Minibinder variants against a HerA barrel domain-containing protein

The target is a helicase HerA barrel domain-containing protein from Eubacteriales, and the sequence used here may be a single domain of it. The site lies toward its C-terminal end, where helices and adjoining loops present hydrophobic side chains among charged ones.

Target sequence: MMAIGEVIESTTAEFTAEARRYDQVPAYGSFVKVRDGNILIYGIVSGAYTGSMDGVSKAKAFFKSLEELKMEQPQIFELLRTEFSCVVVGYEEAGRYHPYYPPSHPGLHLPVEEADDLEVLTISQYLNYLDKTLNDPSGNGEELTAAVIRTTARLQTDPRAYVIKVGRELLRIMNYDTQRLKSVFERVDIV

Starting minibinder sequence: SRENMTKKEIGDEYFDDLDRLGGDPEAFKADYEAKKAEYTEADKEMYKVVLAVLKMVDKRYDR

All structures here are predictions, and every effect on binding is estimated from those models rather than measured.

The binder has 63 residues, so any residue numbered 150 or above belongs to the target. At the start, binder helix 1 lies against target I164, R168, L171 and Y176, while helix 3 and the loop after it reach from T178 across F185 to R160. Each trial mutates the baseline, meaning the best design so far, and is compared with it.

What happens with V to D at position 49 and M to H at position 56? The variant is expected to be a weaker binder, so the starting design remains the baseline. In helix 3, V49 rests against target T178 and L181. D49 loses L181 but forms hydrogen bonds to T178 and Q179 and a salt bridge to K182. H56 gives up the methionine's contacts with V163, F185 and V188, lying against E186 and hydrogen bonding to D189. The new polar contacts may not repay the lost hydrophobic packing, though neither mutation can be blamed alone.

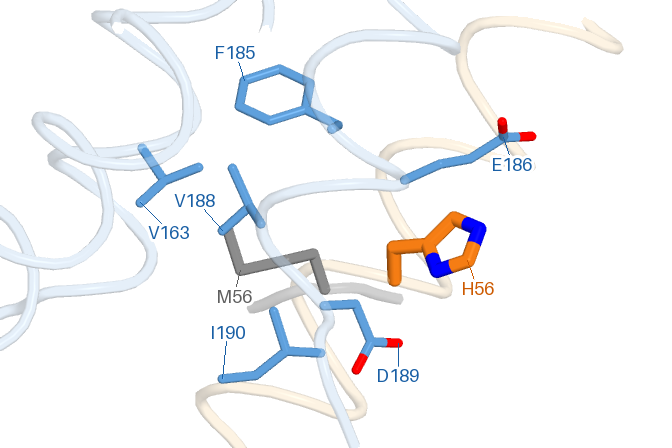
M to H at position 56, with the old side chain in gray, the new one in orange and target V163, F185, E186, V188, D189 and I190 in blue. The close-ups each come from a single predicted structure, whose polar contacts are dashed; some don't hold up in repeat predictions, and the text doesn't count them.

How does D to L at position 12 fare? A much weaker binder is expected, and the baseline stands. D12, in helix 1, makes a salt bridge with target R168 and a hydrogen bond to Y176. A leucine side chain can do neither, which probably explains the loss, but the model cannot place this variant reliably enough to show its contacts.

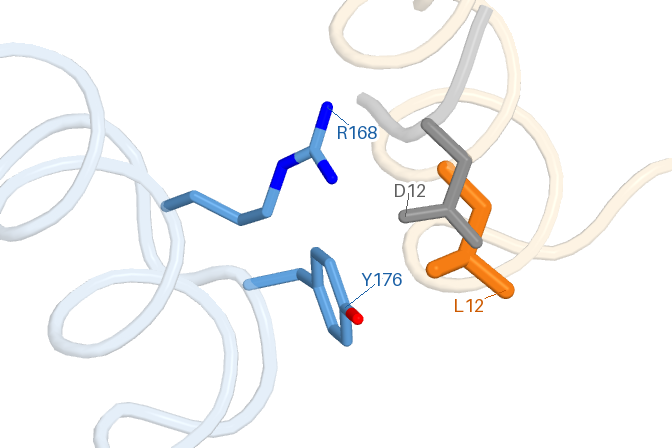
D to L at position 12, with target R168 and Y176.

What does F to Y at position 15 do? Predicted binding is about the same, and the baseline keeps F15. This helix 1 ring sits against target I164, R168 and L171. Tyrosine retains R168 and L171 but loses I164, while binder Y61 picks up R160. The site appears to tolerate the added hydroxyl without benefiting from it.

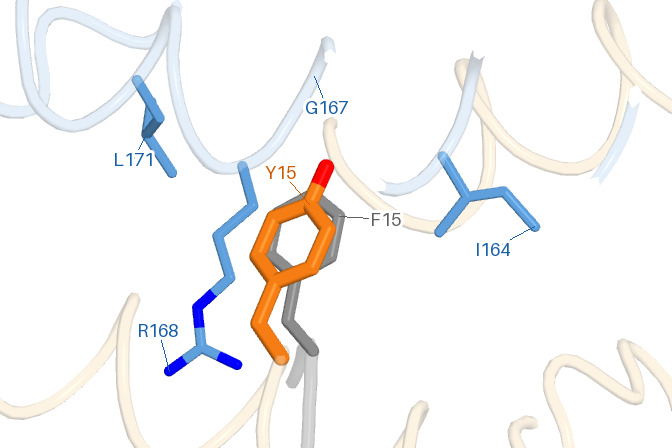
F to Y at position 15, with target I164, G167, R168 and L171.

What comes of K to E at position 55 together with M to K at position 56? This design is expected to be a stronger binder and becomes the baseline. Position 55, in helix 3, has no lasting target contact with either side chain. K56 keeps the packing against target F185 and V188, drops V163 and D189, and hydrogen bonds to the backbone of F185, while its own backbone bonds to that of I190. Target R160 loses its bonds to binder G23 and D58 and gains one to the backbone of L54. Lysine's long carbon chain and polar tip may suit this spot, but the trial does not separate the mutations.

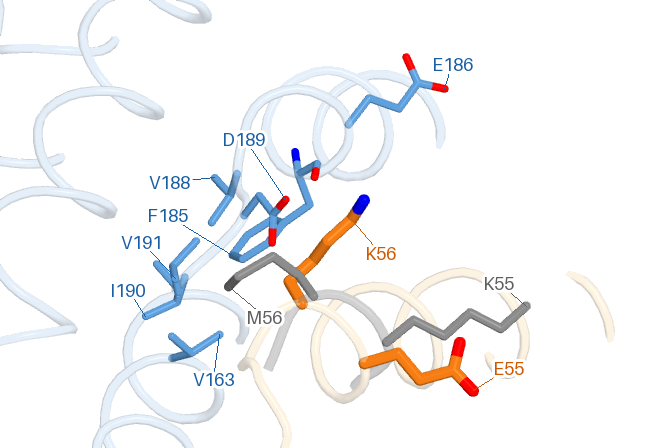
M to K at position 56 and K to E at position 55, with target V163, F185, E186, V188, D189, I190 and V191.

How about L to Q at position 54? It is expected to give a weaker binder and is not kept. L54, in helix 3, lies against target R160 and I164 and hydrogen bonds to R160 through its backbone. Glutamine only grazes these residues, and binder P25 also loses R160. A polar amide is probably a poor partner for the hydrophobic I164.

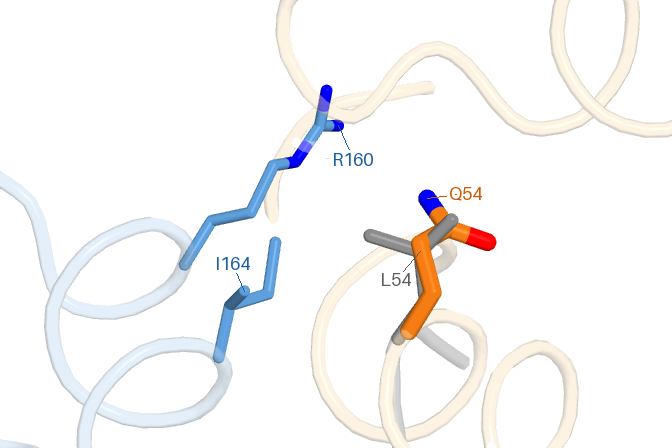
L to Q at position 54, with target R160 and I164.

What follows from F to I at position 15 with E to Q at position 45? The expectation is a much weaker binder, leaving the baseline unchanged. The binder shifts on the target, and I15 meets R172 and Y176 instead of the patch of I164, G167, R168 and L171 that F15 covers. In helix 3, Q45 loses the glutamate's hydrogen bonds to T178 and Q179. The salt bridge from binder D16 to R168 also goes. A branched side chain may be unable to replace the flat ring, although either mutation could contribute.

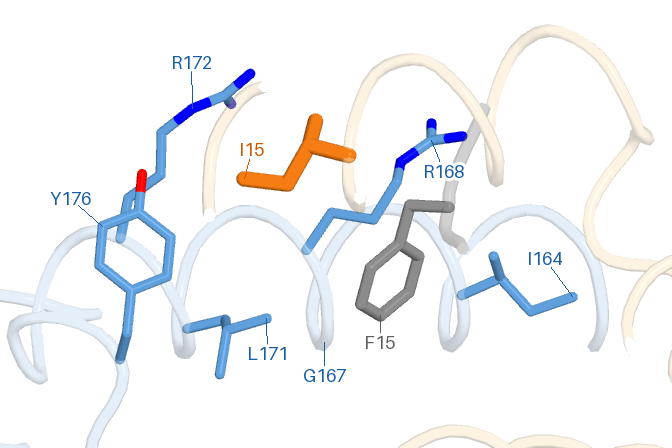
F to I at position 15, with target I164, G167, R168, L171, R172 and Y176.

What is the effect of A to F at position 52? The variant is expected to be a much stronger binder, and it takes over as the baseline. A52, in helix 3, has no consistent contact with the target, whereas phenylalanine reaches K182, F185 and E186. Binder V57 gains I190 and a backbone hydrogen bond to R160, while V53 loses V163. The ring likely fills space that alanine leaves open, covering F185 and the carbon stretches of its charged neighbors.

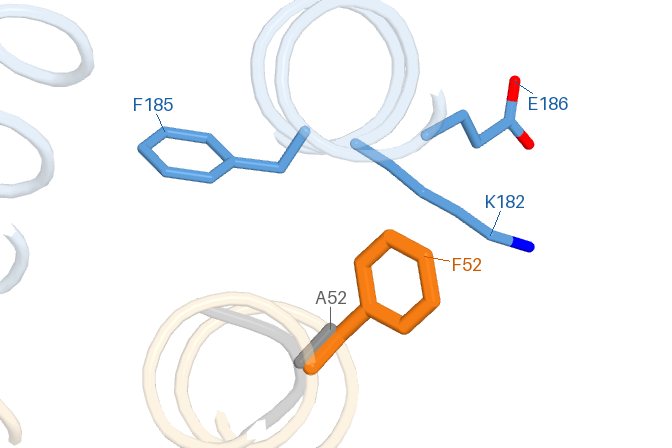
A to F at position 52, with target K182, F185 and E186.

Where does Y to F at position 14 lead? A stronger binder is expected, so F14 joins the baseline. Neither ring at this helix 1 position stays in touch with the target, and the contacts do not explain the gain.

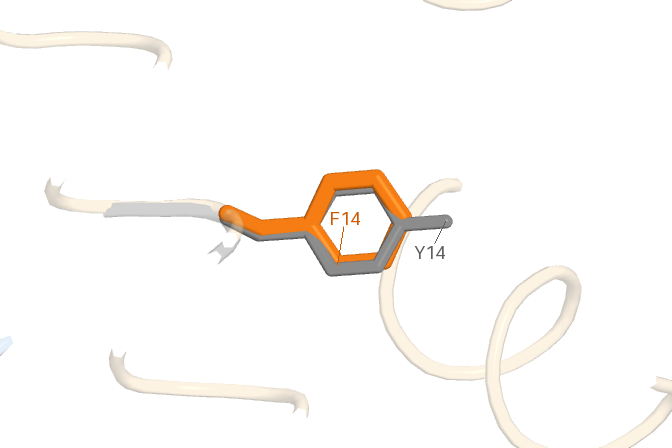
Y to F at position 14, with no target residue near enough to be drawn.

What happens with L to T at position 18 and D to W at position 62? Together they are expected to make a weaker binder, and neither is carried forward. L18, in helix 1, leans on target I164, which the shorter threonine scarcely reaches. In the terminal loop, W62 lies against R160 where D62 forms a salt bridge. R160 also loses binder P25 and the backbone bond from L54. The cost could come from reduced hydrophobic cover, the missing charge pair or both.

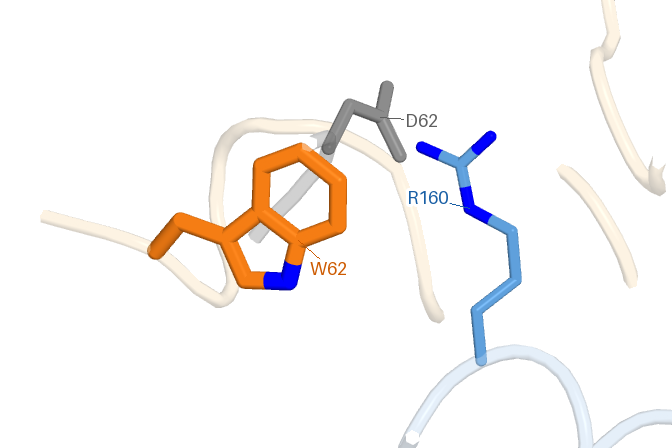
D to W at position 62, with target R160 and the old binder laid onto the new pose.

How do P to E at position 25 and D to N at position 58 fare together? This variant is expected to be a weaker binder, so the baseline holds. P25, in helix 2, rests on target R160, but E25 finds no regular partner despite a charge that could attract arginine. In the loop, N58 hydrogen bonds to R160 in place of the backbone pairing between D58 and I190. Binder L54 loses I164 and its bond to R160, and K56 loses its bond to F185. These losses plausibly outweigh the new contacts, though each mutation's share is unknown.

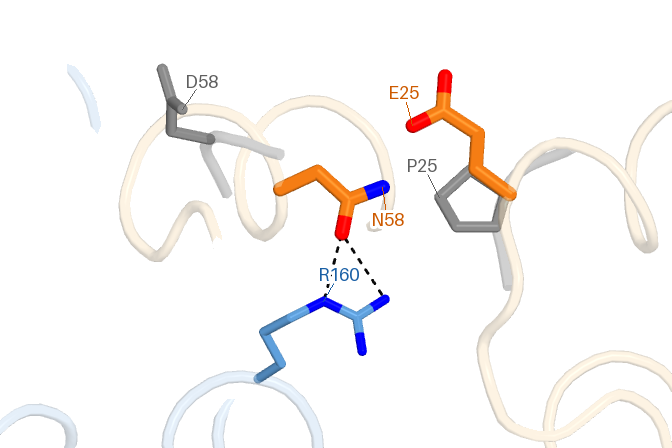
D to N at position 58 and P to E at position 25, with target R160 and the old binder laid onto the new pose.

What does F to L at position 15 do? It is expected to produce a much weaker binder, and F15 stays. Of the ring's target partners, leucine keeps only R168. The binder moves, breaking the D16 salt bridge to R168 and parting L18 from I164 and P25 from R160. Since tyrosine is tolerated and the isoleucine variant also shifts, this patch seems to need a broad aromatic ring, with hydrophobicity alone being insufficient.

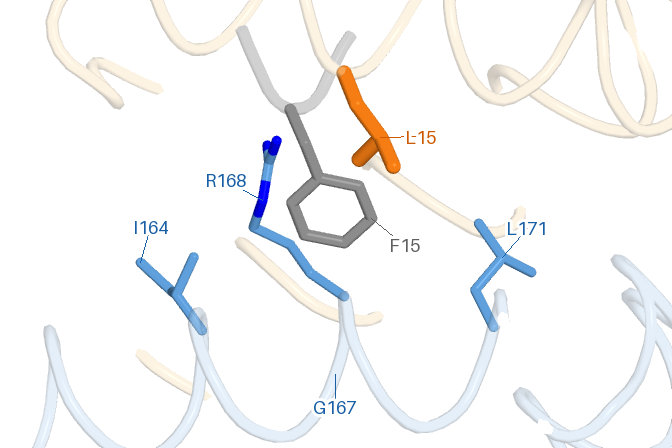
F to L at position 15, with target I164, G167, R168 and L171.

How about Y to F at position 61? An equally strong binder, or nearly so, is expected, and the baseline retains Y61. Both rings at this loop position nestle against target P159, I190 and V191. Only tyrosine hydrogen bonds to the backbone of V191, so that bond appears to add little.

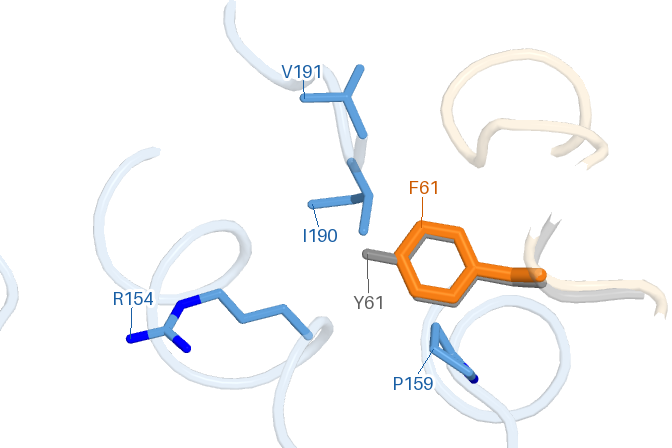
Y to F at position 61, with target R154, P159, I190 and V191.

What comes of V to M at position 53 with E to A at position 55? Expected binding is essentially unchanged, and the pair is not adopted. In helix 3, M53 keeps target F185 and trades L181 for V163 and I164. E55 only brushes R160, and A55 has no persistent contact. Binder V49 and L54 gain some packing, but K56 loses its hydrogen bond to F185. The gains and losses may simply cancel.

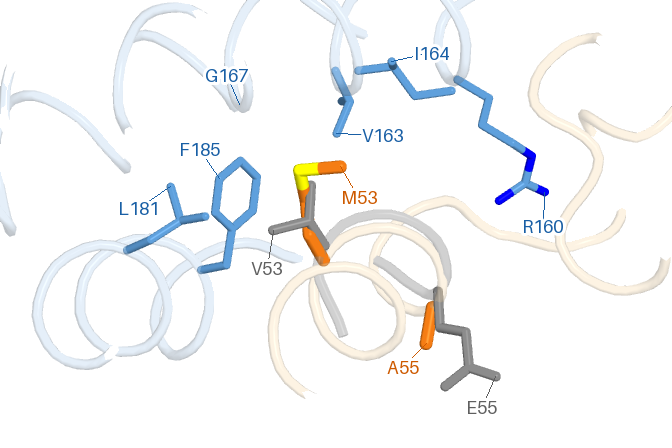
V to M at position 53 and E to A at position 55, with target R160, V163, I164, G167, L181 and F185.

What is the effect of V to W at position 57? A weaker binder is expected, so valine remains. From the loop, V57 fits among target P159, R160, V163 and I190. Tryptophan keeps most of these, exchanging V163 for R154, but binder K56 and D58 both lose their backbone hydrogen bonds with I190. The bulky ring probably keeps the backbones from pairing.

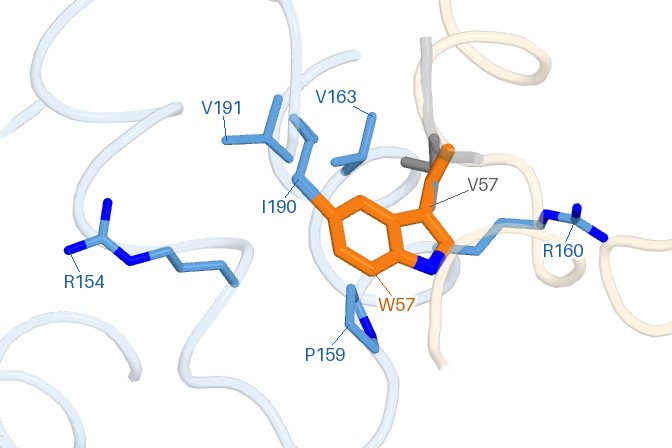
V to W at position 57, with target R154, P159, R160, V163, I190 and V191.

Where does D to E at position 12 lead? The variant is expected to bind about as strongly as the baseline, which keeps D12. Glutamate preserves the salt bridge to target R168 and the hydrogen bond to Y176, and adds packing against Y176. Set beside the leucine result, this suggests that the carboxylate matters more than side chain length.

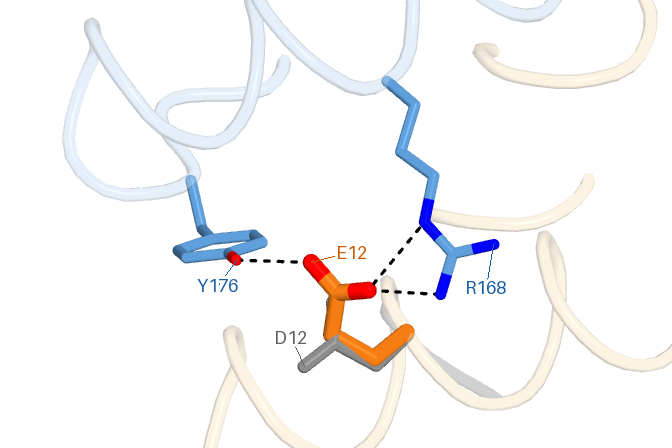
D to E at position 12, with target R168 and Y176.

What follows from K to Q at position 56? It is expected to yield a weaker binder, and K56 is retained. Glutamine still touches target F185 and bonds to its backbone, but loses V188 and the backbone pairing with I190. Contacts around R160 rearrange, and binder V57 loses P159. This single mutation suggests that lysine helps seat the end of helix 3 against the target's terminal loop.

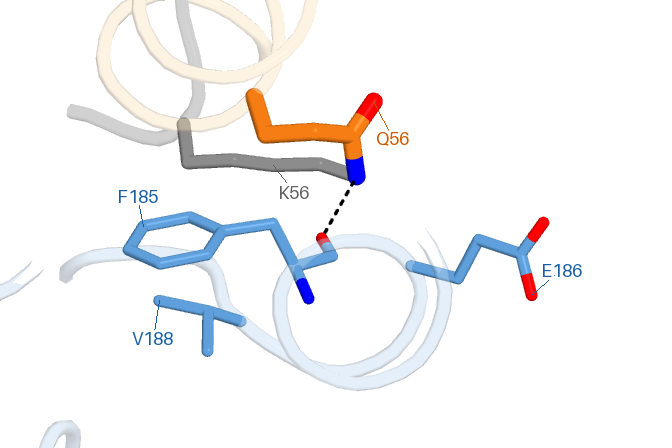
K to Q at position 56, with target F185, E186 and V188.

The best design of the series carries Y to F at position 14, A to F at position 52, K to E at position 55 and M to K at position 56. It is expected to be a much stronger binder than the start, and its interface is predicted with confidence.

Final sequence: SRENMTKKEIGDEFFDDLDRLGGDPEAFKADYEAKKAEYTEADKEMYKVVLFVLEKVDKRYDR

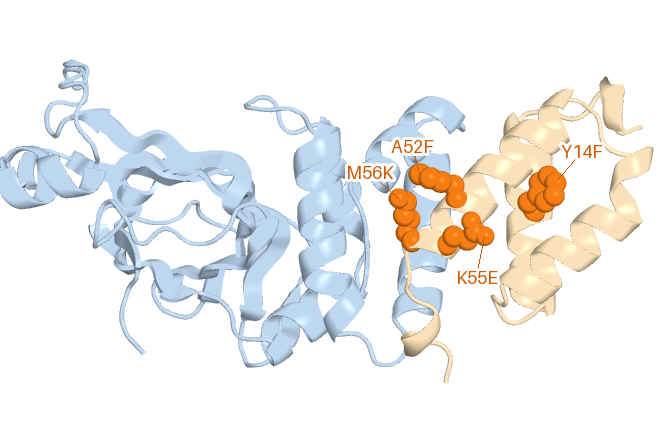
The whole final complex, with the target in pale blue, the binder in pale orange and the side chains that differ from the start as orange spheres.

What does this target want from a binder? In helix 1, the predictions favor an acidic residue at position 12 for target R168 and Y176, and an aromatic ring at 15 against R168 and L171. They also prefer phenylalanine to tyrosine at 14, for unclear reasons. In helix 3, they favor phenylalanine at 52 beside F185, leucine at 54 against I164 and lysine at 56, followed by a compact valine at 57 that appears to leave room for backbone pairing with I190. Either tyrosine or phenylalanine serves at 61.

The predictions disfavor leucine at 12 or 15, glutamine at 54 or 56, and tryptophan at 57. With less certainty, because these positions change only in paired mutations, they support keeping the binder's nonpolar L18, P25 and V49 and its acidic E45, D58 and D62.